Student: The site on this target, a DUF6318 domain-containing protein from Micrococcaceae, includes an arginine at the very end of the chain. How does a nanobody meet it? Here are the sequences, each numbered sequentially rather than by an antibody scheme.

Target: MSCLSSATFSSVRPWTAVMALTMAVLLSGCQGGPAPSTQPSESSSTTASPATSAPVPTASATPSAPAVYKPADAKGKAENVPVPVMPELAKENSKAGLEAFIGYYYATLSYAYETGTTEKLLPLSSPTCALCTSLRKGIEASWKDGKWIAGATIRSATVEATFDPSASTQVAAIQVIQEPIEIRDRDGSLYQDPTGATNSASRAAMTFDDQRWLLVDLGLIR

Starting nanobody: QVQLQESGGGLVQAGGSLRLSCAASGRTSDIYAVGWFRQAPGKEREFVTAIIWDRGSTNYADSVKGRFTISRDNAKNTAYLQMNSLKPEDTAVYYCAGSQGPIIGVQEEFAYWGQGTQVTVSS

Folding the sequences together gives this model.
Amino acid sequence: MSCLSSATFSSVRPWTAVMALTMAVLLSGCQGGPAPSTQPSESSSTTASPATSAPVPTASATPSAPAVYKPADAKGKAENVPVPVMPELAKENSKAGLEAFIGYYYATLSYAYETGTTEKLLPLSSPTCALCTSLRKGIEASWKDGKWIAGATIRSATVEATFDPSASTQVAAIQVIQEPIEIRDRDGSLYQDPTGATNSASRAAMTFDDQRWLLVDLGLIR
Amino acid sequence: QVQLQESGGGLVQAGGSLRLSCAASGRTSDIYAVGWFRQAPGKEREFVTAIIWDRGSTNYADSVKGRFTISRDNAKNTAYLQMNSLKPEDTAVYYCAGSQGPIIGVQEEFAYWGQGTQVTVSS
Repeated sequence: MSCLSSATFSSVRPWTAVMALTMAVLLSGCQGGPAPSTQPSESSSTTASPATSAPVPTASATPSAPAVYKPADAKGKAENVPVPVMPELAKENSKAGLEAFIGYYYATLSYAYETGTTEKLLPLSSPTCALCTSLRKGIEASWKDGKWIAGATIRSATVEATFDPSASTQVAAIQVIQEPIEIRDRDGSLYQDPTGATNSASRAAMTFDDQRWLLVDLGLIR
Repeated sequence: QVQLQESGGGLVQAGGSLRLSCAASGRTSDIYAVGWFRQAPGKEREFVTAIIWDRGSTNYADSVKGRFTISRDNAKNTAYLQMNSLKPEDTAVYYCAGSQGPIIGVQEEFAYWGQGTQVTVSS
């Protein structure tokens, strides 16, 4: 029973190795996209900062206050939660497309925890995925009778997929990080003791058809 | 596929004790938590207690706090429910259940269920 034979199968070992490699690759330059991205820029506007433009008619702009994201807490449900959008890359039958789909699945799952809205989550998995179904139903039950969820943010921190183009089913190992889960009753009190934060490994199995990935199995790796 | 098998139910007088066992087999690595639910005649199934498998942290329904204790033995893939100071109101079929997800007070999160064991508490 040396650590050599047991440790080689530990989900922790392959996970850390893949994490280091993928991190370096992503950092060095895959980000050639439309990265000019955001509106940089603002130094230029600061040269106009002596902002004598103070006399803007505030009356016309005031009535449409911008929507501001507010996370849930003991005082109420989350407000103005950004809706996850499936990236175009997640529609490709490729390793990168598979990884983008997993990111989208967990973003959509996080959105479902935060809003109780499972509509976008439901079509991402097959009924054969028992965990996918249980997660969705648990969220729906947790939002009944005026209850809401606070915290619970979940993400796929790293994804290790082999991607075999000749296989009909693809598999991946996922490092899943989730913040504590609080279920709040209508009056803001805790419905149950909070679930603690987790950092765990999961395995996923997926199929690709008609430009769409579908989760067919999801489970813990111990 | 996870299989759960309860044992230890029976008839006991009020004030007495029983210990239930839940043996898990199959893909037990899929289990996040093991819980106990109960269903009295004519009532809906209700949460009793759960234990998070890896961490050992527990949760109890208010009606059983201080009287019931959940524990587990990871080496045997078995959870235990020690029930003390039993009352006639504790009479029910007790179900062991296994969750794959983290919301352990909600039966919809539990994907795996045993067949149940009868507990009867006489006055």

Tutor: That arginine, Arg222, forms a salt bridge with Asp54 in the binder's CDR2. The binder's CDR3 lies against target helix residues Leu131, Lys137 and Ala141, strand residue Ile181 and loop residue Gln192. Every structure and effect here comes from comparing computed models, not from measurement. Each mutant is judged against the template, the best design so far.

Student: Consider G105R in CDR3. Does it raise, lower or preserve predicted binding?

Tutor: It raises it. The binder's Gly105 offers only a backbone hydrogen bond to target Gln192. Arginine keeps that, hydrogen bonds to the backbone of target Tyr191, and packs against both residues. Nearby, binder Ile104 gains a backbone bond to Gln192, and binder Ile103 moves from target Ile181 to Ile183. A long side chain with a polar tip seems to fasten CDR3 to this loop. The mutant becomes the template.

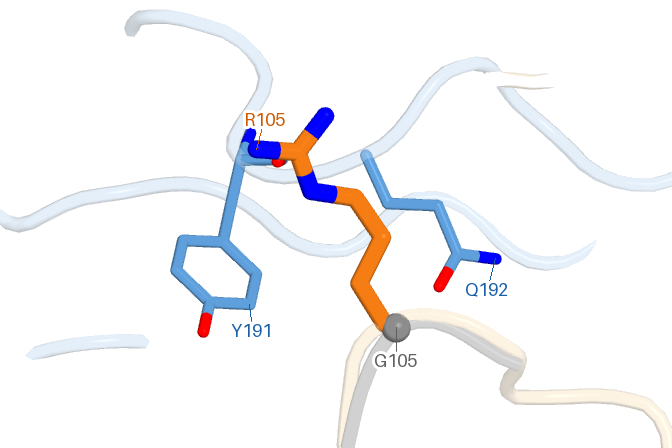
G105R beside target Tyr191 and Gln192, with the old side chain gray, the new one orange and target residues blue. Dashes in these pictures mark polar contacts in a single prediction; the description keeps to bonds found in a majority of the models.

Student: If E109I were the only difference from the template, would predicted binding stay the same?

Tutor: No, it would drop sharply, with no reliable binding arrangement emerging. Glu109 in CDR3 only grazes target Ser134, Leu135 and Gly138, so its contacts don't explain the loss. We keep glutamate.

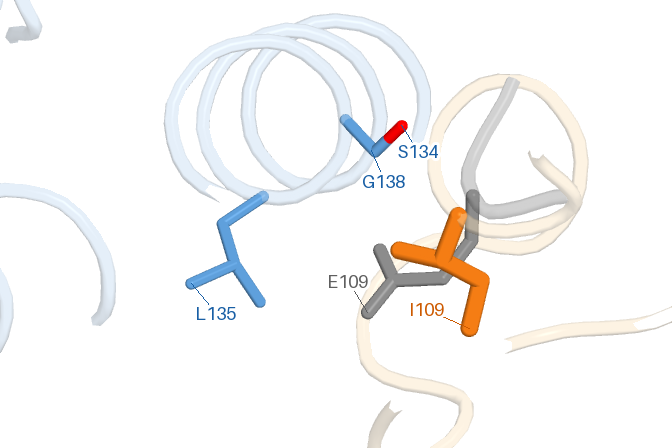
E109I overlaid on the template's pose, near target Ser134, Leu135 and Gly138.

Student: Where does I103L land relative to the template?

Tutor: Above it, in the predictions. The binder's Ile103 packs against target Ile183. Leucine retains that contact and also reaches Tyr113, Gly138, Ile139 and Ile149, a largely hydrophobic pocket between the target's helices and strands. Binder Pro102 also gains a backbone bond to target Gln192. Leucine is the same size as isoleucine but branches farther from the backbone, which probably fits the pocket better. It joins the template.

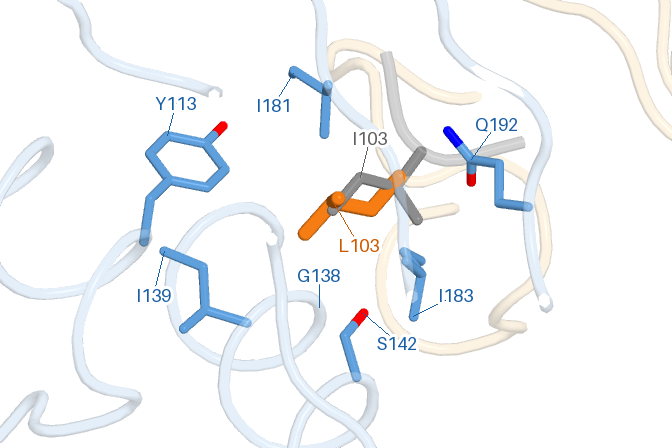
I103L among target Tyr113, Gly138, Ile139 and Ile183.

Student: Does predicted binding rise after E108S?

Tutor: No, it falls. Glu108 in CDR3 rests against Lys137 and Ala141 on a target helix, whereas the shorter serine keeps only Lys137. Losing both reach and a negative charge near that lysine plausibly accounts for it. Glutamate stays.

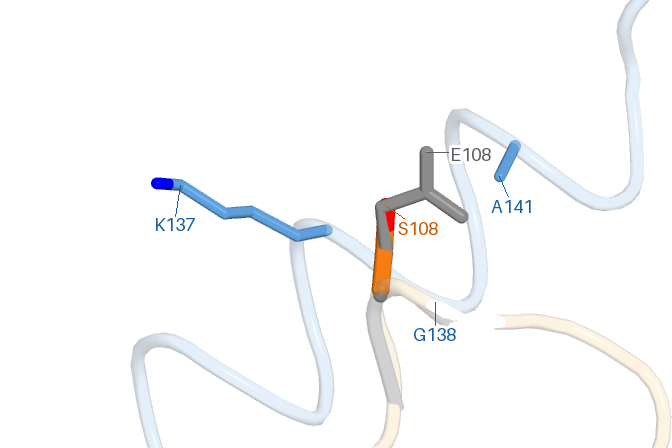
E108S beside target Lys137, Gly138 and Ala141.

Student: Take D30S+I31L in CDR1. Is binding expected to go up, go down or hold?

Tutor: It is expected to go up. The binder's Asp30 brushes target Gly219 and Leu220, while serine brushes only Leu220. Binder Ile31 has a backbone bond to target Arg222, which leucine gives up, lightly touching Leu220 and Arg222. The gains appear in CDR3, where Gln100 bonds to the backbone of target Leu220 and Ile104 packs against target Gln192. The benefit may be indirect, and neither substitution can be credited alone. Both enter the template.

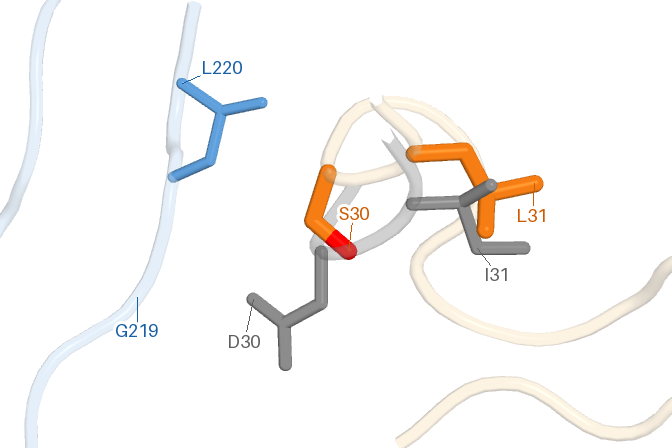
D30S+I31L near target Gly219 and Leu220.

Student: With R105L as the only change, would modelled binding remain the same?

Tutor: No, it would decrease greatly. Leucine keeps the packing and backbone bond with target Gln192, but loses both of arginine's contacts with Tyr191. Binder Leu103 picks up target Ile181, yet other contacts vanish: binder Ile52 with Thr195, Gln100 with Leu220, and Pro102 with Gln192. Arginine's reach and hydrogen-bonding tip seem to steady the wider interface, so it remains.

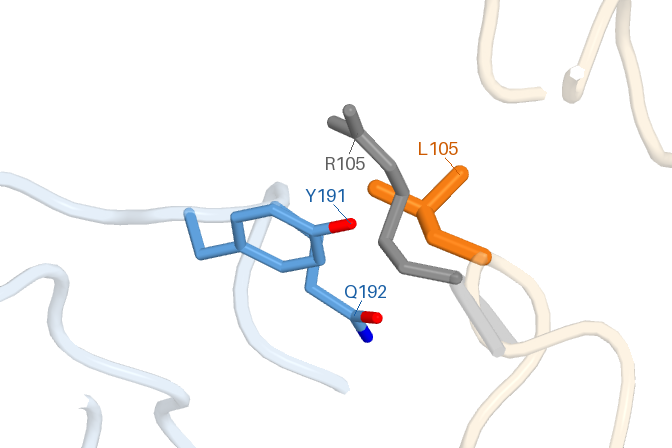
R105L beside target Tyr191 and Gln192.

Student: Where do the predictions put L103V+E108L?

Tutor: Far below the template, without a dependable pose. The binder's Leu103 fills the pocket and its Glu108 lies against target Lys137 and Ala141. Valine may be too short for the first role, and leucine removes the charge from the second, but we can't apportion the blame. Neither is kept.

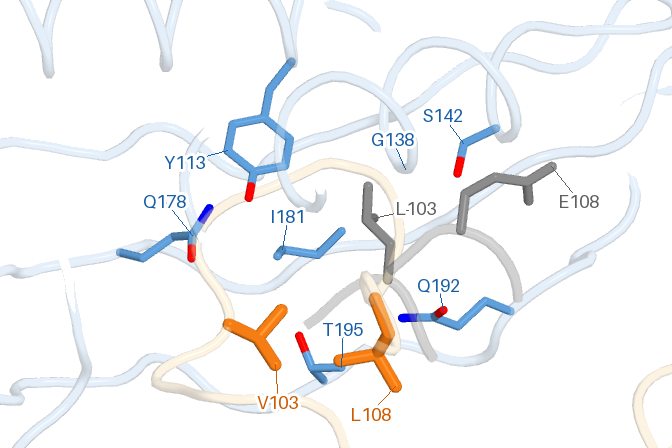
L103V+E108L overlaid on the template's pose, with target Tyr113, Gly138, Ser142 and Ile181.

Student: Does I104V bring a rise in computed binding?

Tutor: No, it stays about flat. Valine preserves the backbone bond from binder position 104 to target Gln192, though not isoleucine's packing against it. Binder Ile52 also loses its contact with target Thr195. Those contacts appear dispensable here, but with no clear gain the template retains isoleucine.

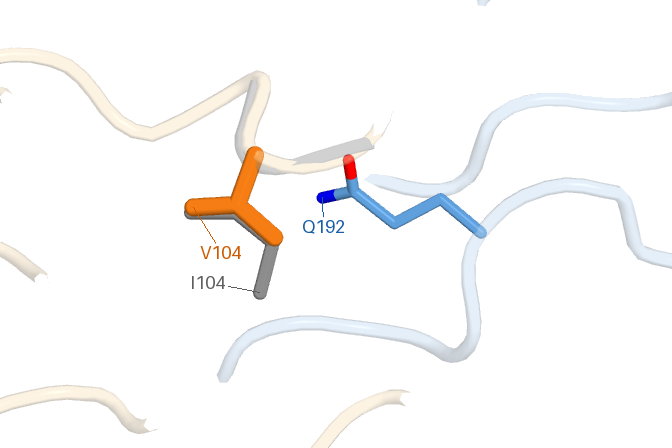
I104V beside target Gln192.

Student: Consider I104G. Does it raise, lower or preserve predicted binding?

Tutor: It lowers it severely, and the complex can't be placed with confidence. Glycine could in principle make the same backbone bond to target Gln192, but it removes the side chain and frees the backbone. Since valine is tolerated, a branched side chain may help hold CDR3 in shape. Isoleucine stays.

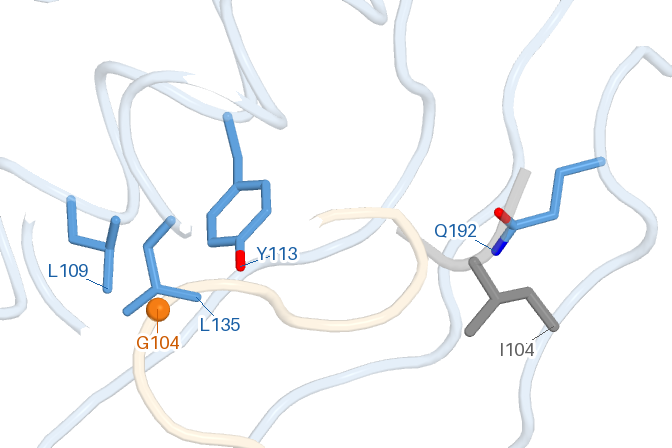
I104G overlaid on the template's pose, with target Leu109, Tyr113, Leu135 and Gln192.

Student: If L103Y were the sole difference, would expected binding be unchanged?

Tutor: No, it would fall steeply, leaving no trustworthy pose. The binder's leucine already contacts target Tyr113, Gly138, Ile139, Ile149 and Ile183. Tyrosine's rigid ring and polar hydroxyl are probably too much for that pocket. We keep leucine.

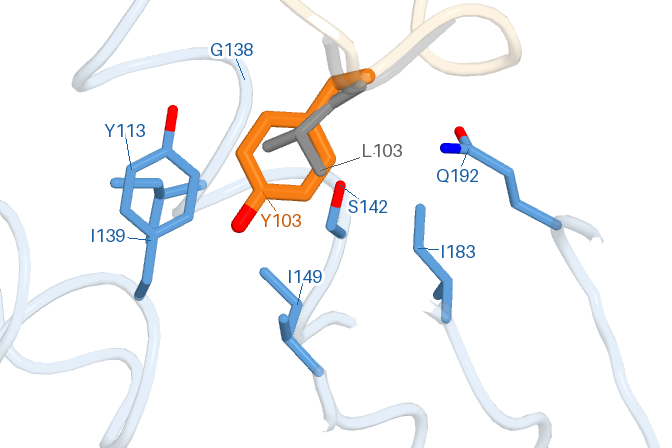
L103Y overlaid on the template's pose, among target Tyr113, Gly138, Ile139, Ile149 and Ile183.

Student: How does R105G+E109P compare with the template?

Tutor: It is predicted to land far below, with its placement uncertain. Glycine removes the binder side chain that holds target Tyr191 and Gln192. Proline replaces a glutamate that only skims target Tyr113, Ser134, Leu135 and Gly138, and it may distort CDR3. The starting design docks with Gly105, so losing arginine need not be the whole explanation. Neither substitution carries forward.

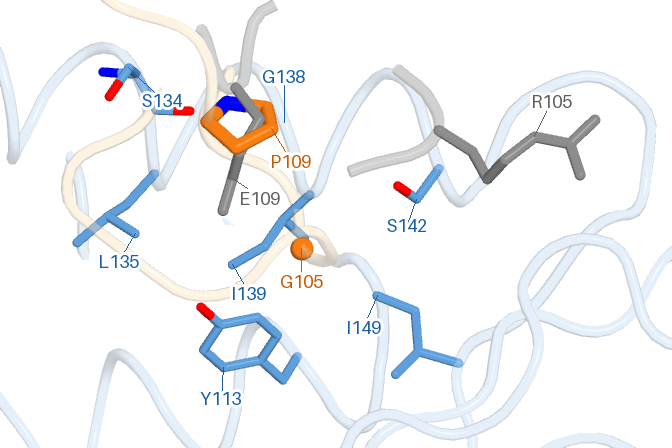
R105G+E109P overlaid on the template's pose, near target Tyr113, Ser134, Leu135 and Gly138.

Student: Does modelled binding rise after P102M?

Tutor: No, it is roughly level. The binder's Pro102 packs against target Ile181 and makes a backbone bond to Gln192. Methionine does both and also reaches target Gln178 and Thr198. The extra packing may be offset by the loss of proline's rigidity, so more contacts need not mean a better design. Proline stays.

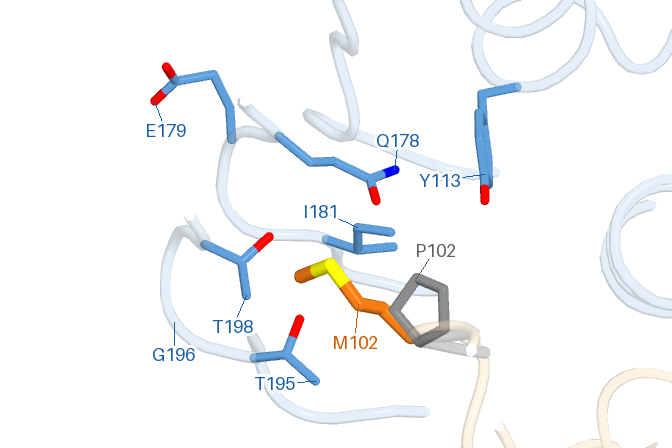
P102M among target Gln178, Ile181 and Thr198.

Student: Take Y32L+N59G, in CDR1 and CDR2. Does predicted binding go up, go down or hold?

Tutor: It goes down. The binder's Tyr32 lightly touches target Thr195, Thr198 and Leu220, while leucine grazes Leu220 and Arg222. Binder Asn59 skims target Tyr191, Gln192 and Asp193, while glycine has no consistent contact. The nanobody shifts, and its Val106 loses its packing against target Ala141. One or both original residues may help set the docking angle, and both are retained.

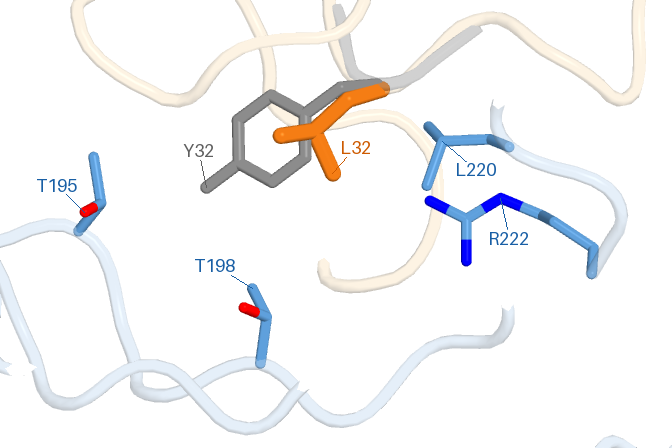
Y32L near target Thr195, Thr198, Leu220 and Arg222.

Student: If E108K were the only difference, would predicted binding remain the same?

Tutor: No, it would decrease. Like glutamate, lysine packs against target Lys137 and Ala141, but it brings a positive charge near another. Binder Gln100 loses its bond to target Leu220, and binder Val106 loses Ala141. Taken with the serine result, this suggests that negative charge matters here, beyond length alone. Glutamate stays.

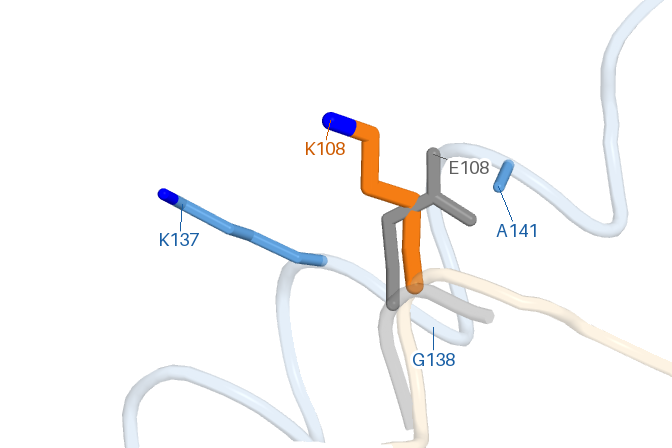
E108K beside target Lys137, Gly138 and Ala141.

Student: Which design comes out best overall?

Tutor: The one carrying D30S+I31L+I103L+G105R. It is predicted to bind far better than the start, with a confidently modelled interface.

Final nanobody: QVQLQESGGGLVQAGGSLRLSCAASGRTSSLYAVGWFRQAPGKEREFVTAIIWDRGSTNYADSVKGRFTISRDNAKNTAYLQMNSLKPEDTAVYYCAGSQGPLIRVQEEFAYWGQGTQVTVSS

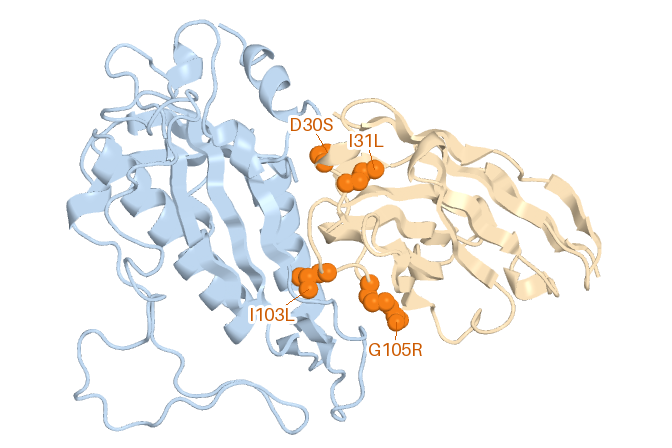
The final complex, with the target pale blue, the binder pale orange and side chains that differ from the start as orange spheres.

Student: So what does this target want from a binder?

Tutor: The predictions favor an interface carried mainly by CDR3. They favor leucine at binder position 103 for the hydrophobic pocket, arginine at 105 against target Tyr191 and Gln192, and glutamate at 108 beside target Lys137. Binder positions 102, 104 and 105 all make backbone bonds to Gln192, with proline or methionine accepted at 102 and isoleucine or valine at 104.

Around that core, binder Gln100 meets target Leu131 and Leu220, and binder Val106 meets Gly138 and Ala141. In CDR2, Ile52 and Arg55 lie along the target loop from Thr195 to Ala197, and Asp54 pairs with target Arg222. In CDR1, Ser30 and Leu31 are favored as a pair.

The predictions disfavor tyrosine at binder position 103, glycine at 104, leucine at 105, and serine or lysine at 108. They also urge caution in replacing the binder's Glu109, or its Tyr32 and Asn59 together, however light their contacts look.